Side-chain changes in a minibinder against a 6-phosphogluconate dehydrogenase NADP-binding domain

The target, from a bacterial 6-phosphogluconate dehydrogenase NADP-binding domain-containing protein: MRIGMVGLGKMGLNMARRLLRGRHKLVGYNRTRAAVKEAERAGAIGARSLKDLVQKLPTPRVIWLMLPAGGPTADTINELKGLLKKGDTIVDGASK

The starting binder, 90 residues long: MRHIDLSKPDDETIEFLEEFLKELKKESDNEDEDDELKLMFLKVMERRLKNSKGKASKEIIKKFEDLLKEVEPSAVSKIKKKYKKWKKKQ

This is the structural model for those sequences.
Amino acid sequence: MRIGMVGLGKMGLNMARRLLRGRHKLVGYNRTRAAVKEAERAGAIGARSLKDLVQKLPTPRVIWLMLPAGGPTADTINELKGLLKKGDTIVDGASK
Amino acid sequence: MRHIDLSKPDDETIEFLEEFLKELKKESDNEDEDDELKLMFLKVMERRLKNSKGKASKEIIKKFEDLLKEVEPSAVSKIKKKYKKWKKKQ
Repeated sequence: MRIGMVGLGKMGLNMARRLLRGRHKLVGYNRTRAAVKEAERAGAIGARSLKDLVQKLPTPRVIWLMLPAGGPTADTINELKGLLKKGDTIVDGASK
Repeated sequence: MRHIDLSKPDDETIEFLEEFLKELKKESDNEDEDDELKLMFLKVMERRLKNSKGKASKEIIKKFEDLLKEVEPSAVSKIKKKYKKWKKKQ
């Protein structure tokens, strides 16, 4: 399964490592490049932007958001609404 | 697109989790690793439910608890079996 993840803080990165250990594929995005590079070292596919993340995922897409609640999550959902299609799923897991 | 908000779970949330966890199982050869990954995702929702006090119906909470129980007992049972089998081969 190839899963999208937006938010690669402590929780998101730990989830990414477990998914990759289980031989699933992950496309990861985070605002900071250091977090994306750390996910790539664990075997993830790094995305340069939300658009890039969506383009690297097969349909139907599943994207987990592991972001702080409030503004960061809302902004991300709004941008993804413009990029995603019928059948795609956003899961708001929020770190708080 | 479908938005699953784990802080306000409904029937669609439970349906999605069942489908998603089933897909995780199909792509793995190791059932114990599948249960660990399933539990990881279920614990994300569990944390959200604990923090969002009273925003989910009793029916949804029960359905979620049933999902948790299904995964936890199965994982523990199979890990114990593999451990005992491995010891006999030593």

The site combined a strand edge with a largely nonpolar face. Binder R2, I4 and L6 formed backbone hydrogen bonds along target D88, I90 and D92. The binder's first helix covered target M1, I3, V62, W64 and V91, while its second lay against the target helix bearing M15, R18 and L19. Every structure and binding effect described here was predicted by computation, not measured. Each step altered the parent sequence, meaning the best design up to that point, and was judged against it.

1. F16L+M40D was predicted to diminish binding greatly. In the first helix, F16 had rested on target V62, W64, T89 and V91, whereas leucine found no lasting partner. In the second, M40 had lain against target M15 and R18, but aspartate only grazed R18 and H24. The binder also shifted on the target. Lost nonpolar contact was the likely cost, though its division between the changes was unclear.

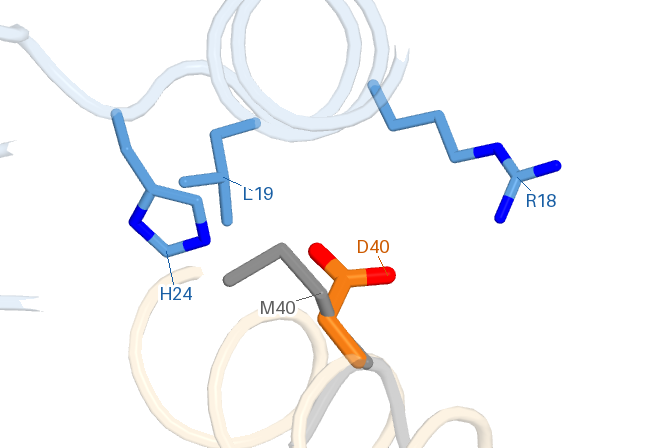
M40D near target R18, L19 and H24, with the old binder laid onto the new pose, the old side chain gray, the new one orange and target residues blue. The close-ups each come from a single predicted structure, whose polar contacts are dashed; the text goes by what most predictions agree on, which may be fewer bonds.

2. L24S+L37K was predicted to be very harmful. First-helix L24 had covered target M1 and H24, and serine offered only a hydrogen bond to H24. Second-helix L37 had met target R18 and L19, while lysine merely brushed H24. Polar side chains apparently replaced the leucines poorly, and target R18 may have repelled the lysine.

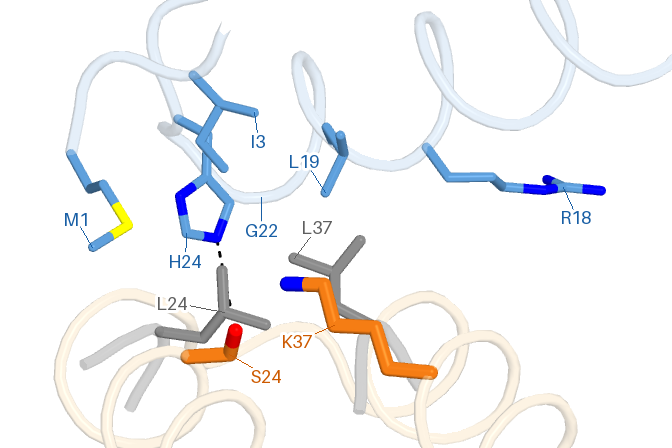
L24S+L37K with target M1, R18, L19 and H24.

3. F20I+M40F was predicted to diminish binding. From the first helix, F20 had spanned target M1, I3, V62 and W64; the shorter, branched isoleucine reached only M1. Binder F40 kept target M15 and exchanged R18 for W64. Whatever this new ring offered, it seemingly could not make up for the vacated hydrophobic patch.

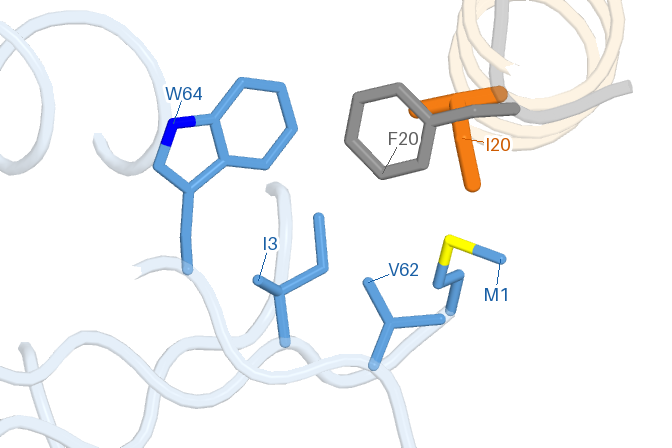
F20I with target M1, I3, V62 and W64.

4. For F20L+F41V, the predicted effect was harmful. Binder L20 retained target M1 and W64 but missed I3 and V62. Second-helix F41 had touched target M15, L19 and W64, none of which valine held. Both replacements were still hydrophobic, suggesting that size and shape mattered too.

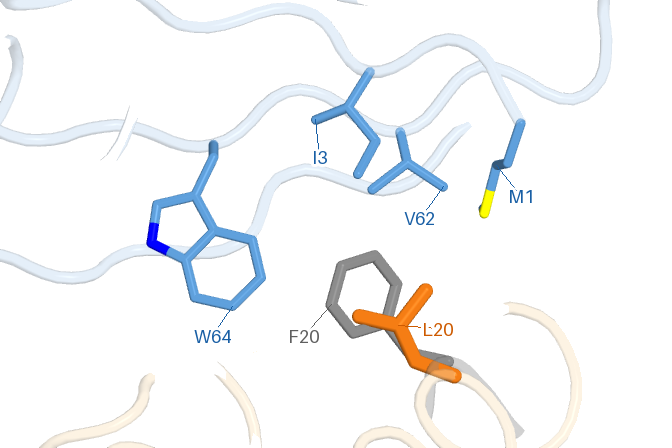
F20L with target M1, I3, V62 and W64.

5. E33I+E36F was predicted to boost binding and became the parent sequence. Of these second-helix glutamates, E33 had lacked a stable partner and E36 had only skimmed target R18. Now I33 lay on target R18 and L19, and F36 on M15 and R18. Arginine has a hydrocarbon stem and a flat charged head, both able to support nonpolar groups, which may explain the gain. Neither change could be credited alone.

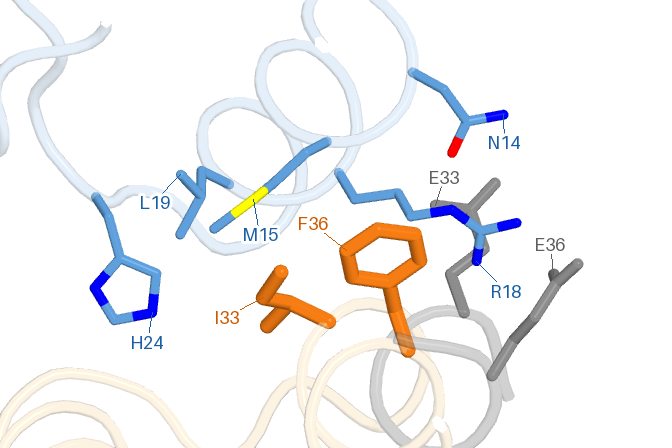
E33I+E36F near target M15, R18 and L19, with the old binder laid onto the new pose.

6. F20L+N30D was predicted to diminish binding relative to this new parent sequence. Binder position 20 lost target I3 and W64, keeping only M1. In the loop between the first two helices, N30 had rested against target G22, and aspartate instead formed a salt bridge with R23. That charge pair apparently did not repay the lost packing.

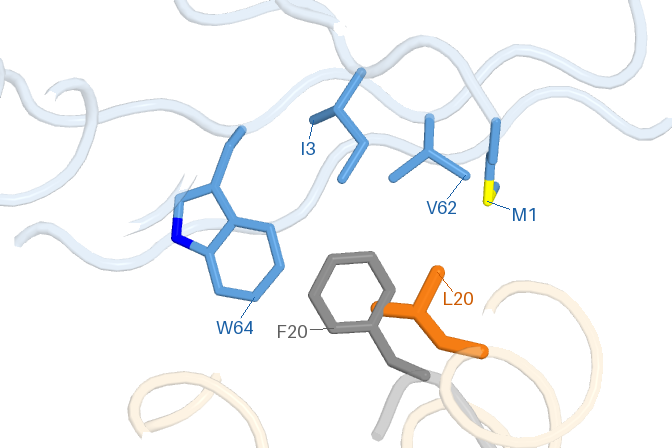
F20L beside target M1, I3, V62 and W64.

7. With L6G+I33L, predicted binding diminished sharply. L6, just beyond the binder's strand, had nestled against target W64, V91 and G93 while its backbone bonded to D92. Glycine kept only a faint touch on target D92. Since binder L33 preserved the contacts with target R18 and L19, the likelier cause was glycine, which removed a side chain and probably loosened the backbone.

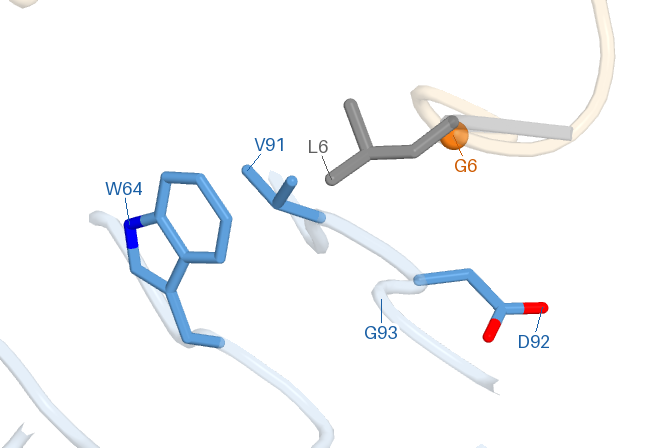
L6G with target W64, V91, D92 and G93.

8. E27R+A75K was predicted to be helpful, and both changes joined the parent sequence. First-helix R27 still leaned on target M1 but lacked the glutamate's hydrogen bond to that residue's backbone. Position 75, in the binder's fourth helix, had no persistent target contact before or after. The binder became more positive, but the contacts did not explain the gain.

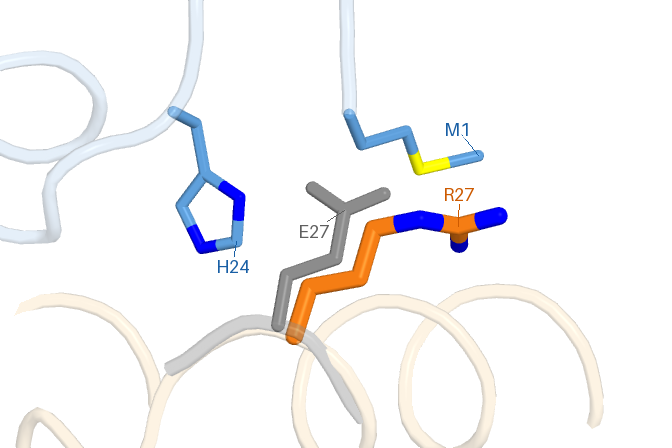
E27R with target M1 and H24.

9. H3Y+N30D was predicted to be very harmful. On the binder's strand, tyrosine kept the histidine's contact with target I77, added I90 and D92, and hydrogen-bonded to D92. Binder D30, however, only grazed target R21 and G22, and nearby binder S28 lost its hold on target G22 and H24. Disturbance of this loop plausibly outweighed the added strand contacts.

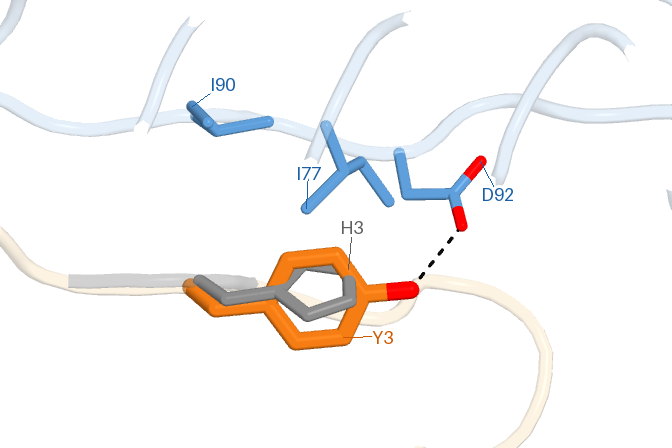
H3Y with target I77, I90 and D92.

10. H3Y+W86F was predicted to be harmless but brought no clear gain, so the parent sequence stayed. Tyrosine again reached target I77, I90 and D92, while fourth-helix position 86 engaged the target with neither ring. Extra contacts thus did not guarantee better predicted binding, and the comparison pointed toward N30D as the liability in step 9.

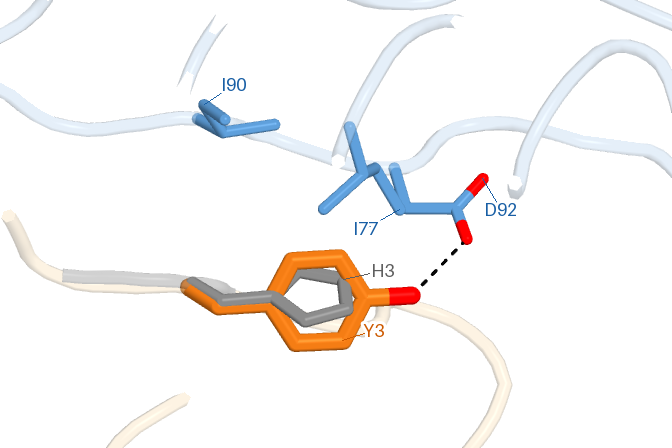
H3Y beside target I77, I90 and D92.

11. H3Y+F20L greatly diminished predicted binding. Tyrosine made the same contacts as before, but binder L20 gave up target I3 and V62, and loop residues S28 and N30 let go of target G22. Given the tolerance of tyrosine in step 10, removal of the F20 ring was the probable cause.

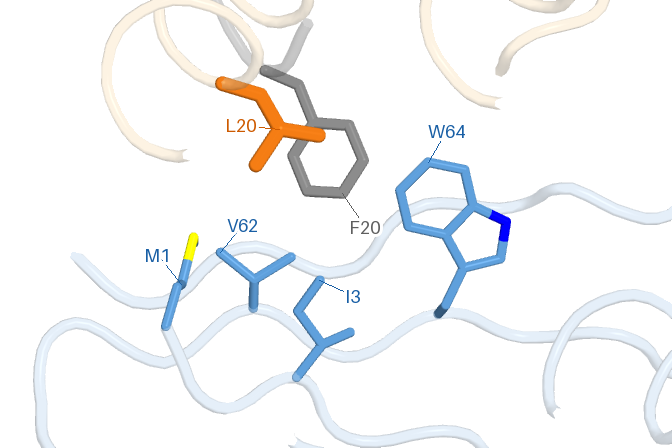
F20L near target M1, I3, V62 and W64.

12. N30D+V76T was predicted to be harmful. Aspartate lost the asparagine's contact with target G22, and binder S28 again released target G22 and H24. Fourth-helix position 76 had no regular target partner in either form. This strengthened the inference that the loop was better served by a neutral amide at position 30 than by a carboxylate.

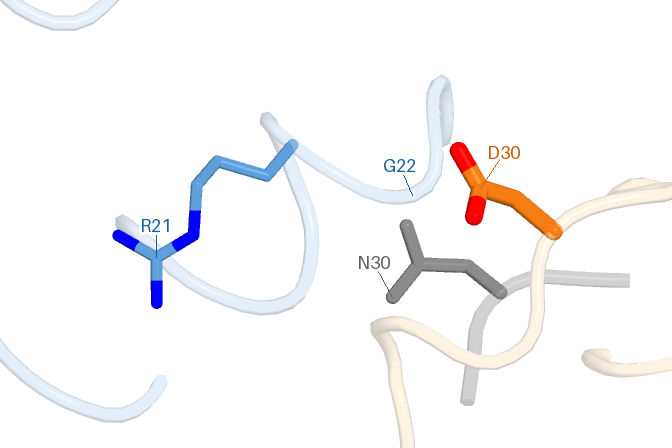
N30D with target R21 and G22.

13. R2H+S28H was predicted to diminish binding severely. On the strand, H2 preserved the backbone bonds to target D88 and I90 but lost the arginine's hydrogen bond to T89. In the loop, H28 abandoned the serine's bond to the target G22 backbone and its contact with H24, perhaps because a ring was too bulky. Binder D32 also lost its salt bridges to target R18 and R21, although binder D34 gained one to R18. Either change could have been responsible.

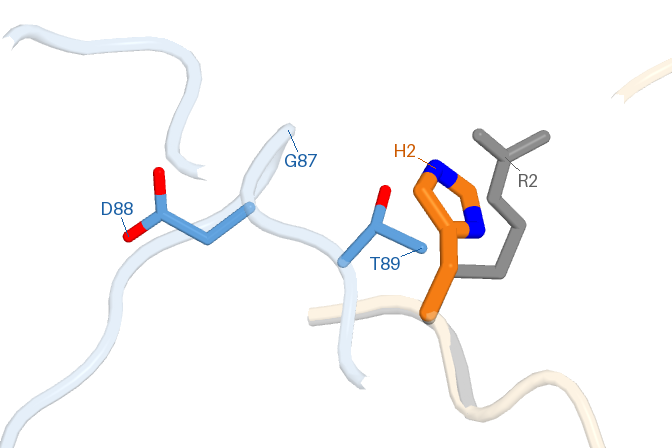
R2H with target G87, D88 and T89.

14. D29N+E31P left predicted binding about the same and was not kept. Neither position, where the binder's loop entered the second helix, held the target before or after. Proline is often tolerated at the start of a helix, which may account for the result. Binder N30 gained a hydrogen bond to the target R21 backbone without evident benefit.

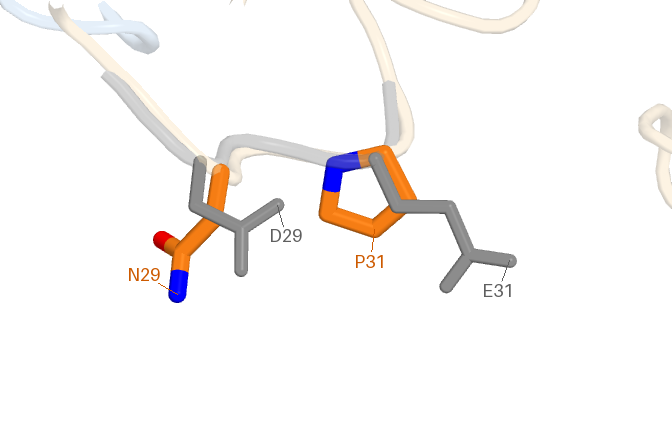
D29N+E31P, with no target residue close enough to be drawn.

15. For F20I+F36S, the prediction was very harmful. Isoleucine again reached only target M1, leaving I3, V62 and W64. Binder S36 still met target R18 but lost M15. Removing an aromatic ring from each helix probably uncovered nonpolar surface in both parts of the site.

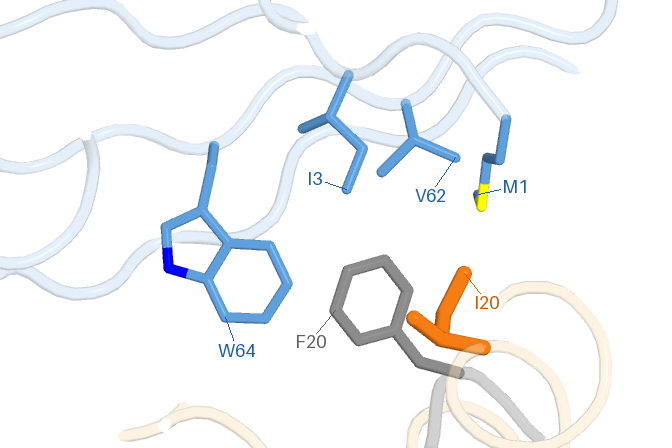
F20I beside target M1, I3, V62 and W64.

16. L17W+D32R was predicted to diminish binding greatly. First-helix W17 settled on target W64, which leucine had scarcely reached. Second-helix D32 had formed salt bridges with target R18 and R21; arginine lost these and sat near the like charge of target R23. Charge reversal beside this arginine-rich stretch was the likelier cause, although crowding by tryptophan could not be excluded.

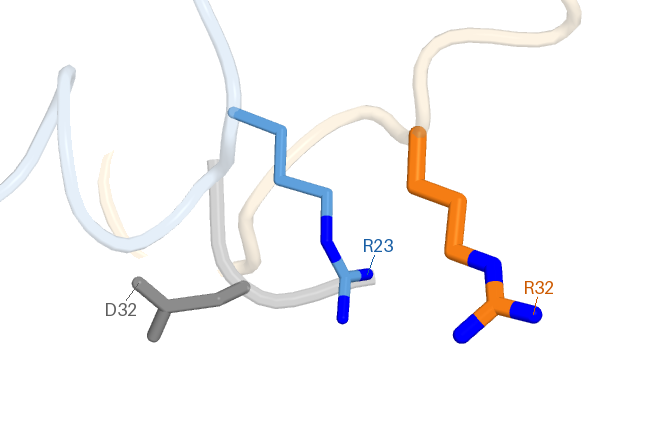
D32R near target R23, with the old binder laid onto the new pose.

17. I4M+D32W was predicted to be harmful. On the strand, methionine kept the backbone bonds to target I90 and D92, but its side chain met T89 instead of V91. Binder W32 spread over target R18, R21 and G22 without the aspartate's salt bridges. Lost charge pairing, altered strand packing or both may have been to blame.

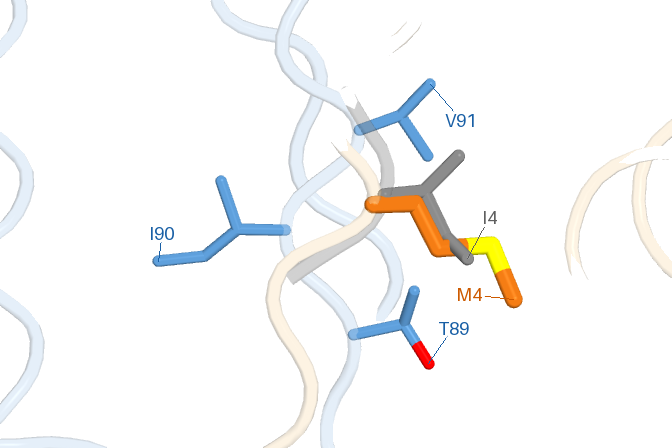
I4M with target T89, I90 and V91.

18. N30D+M40W sharply diminished predicted binding. Binder D30 again lost target G22. Tryptophan touched target M15 as well as the methionine's partner W64, but binder L6 lost target W64 and binder I4 lost target V91. The large ring may have displaced its neighbors, compounding a loop change already under suspicion.

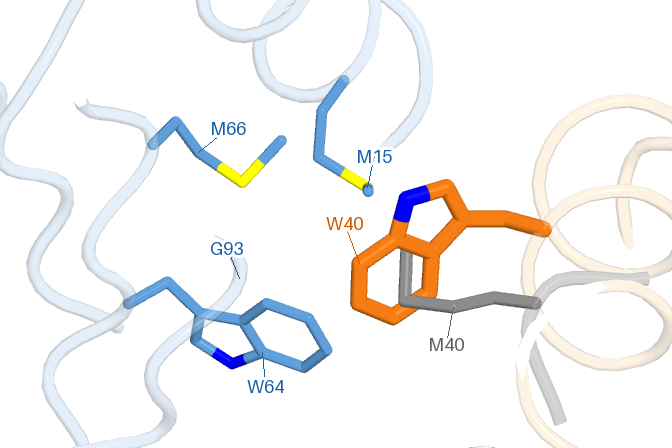
M40W with target M15, W64, M66 and G93.

The best design was the parent sequence established in step 8, carrying E27R+E33I+E36F+A75K. It was predicted to bind far better than the starting binder, and its interface was modelled with confidence.

Its sequence: MRHIDLSKPDDETIEFLEEFLKELKKRSDNEDIDDFLKLMFLKVMERRLKNSKGKASKEIIKKFEDLLKEVEPSKVSKIKKKYKKWKKKQ

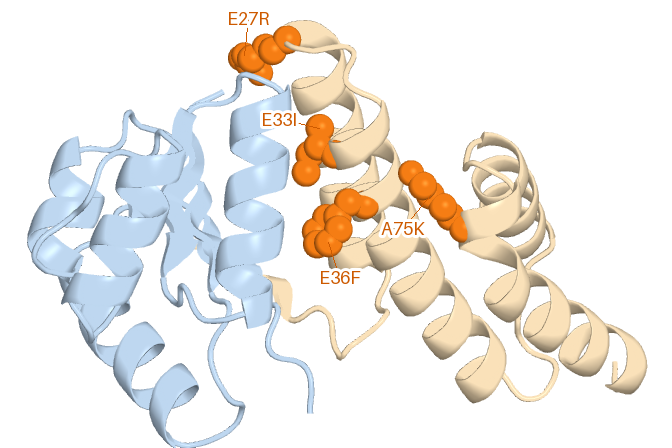
The final complex, with the target pale blue, the binder pale orange and the side chains of E27R+E33I+E36F+A75K as orange spheres.

The predictions favored a binder that paired its backbone with target D88, I90 and D92 through R2, I4 and L6, and covered the adjoining face with hydrophobic side chains: leucine at 6 and 24, and phenylalanine at 16 and 20. Support was most consistent for F20, against target I3, V62 and W64. Along the target helix, they favored nonpolar I33 and F36 together over target M15, R18 and L19, with an acidic D32 facing target R18 and R21. The best design also retained L37, M40 and F41, and the small, neutral, polar S28 and N30 beside target G22. Binder R27 and K75 were favored as a pair, for no evident structural reason.

Because changes came in pairs, individual preferences remained inferences. Within that limit, the predictions argued against shrinking the binder's interface rings, making its hydrophobic contacts polar, or placing glycine at 6, aspartate at 30, arginine or tryptophan at 32, or an aromatic ring at 40.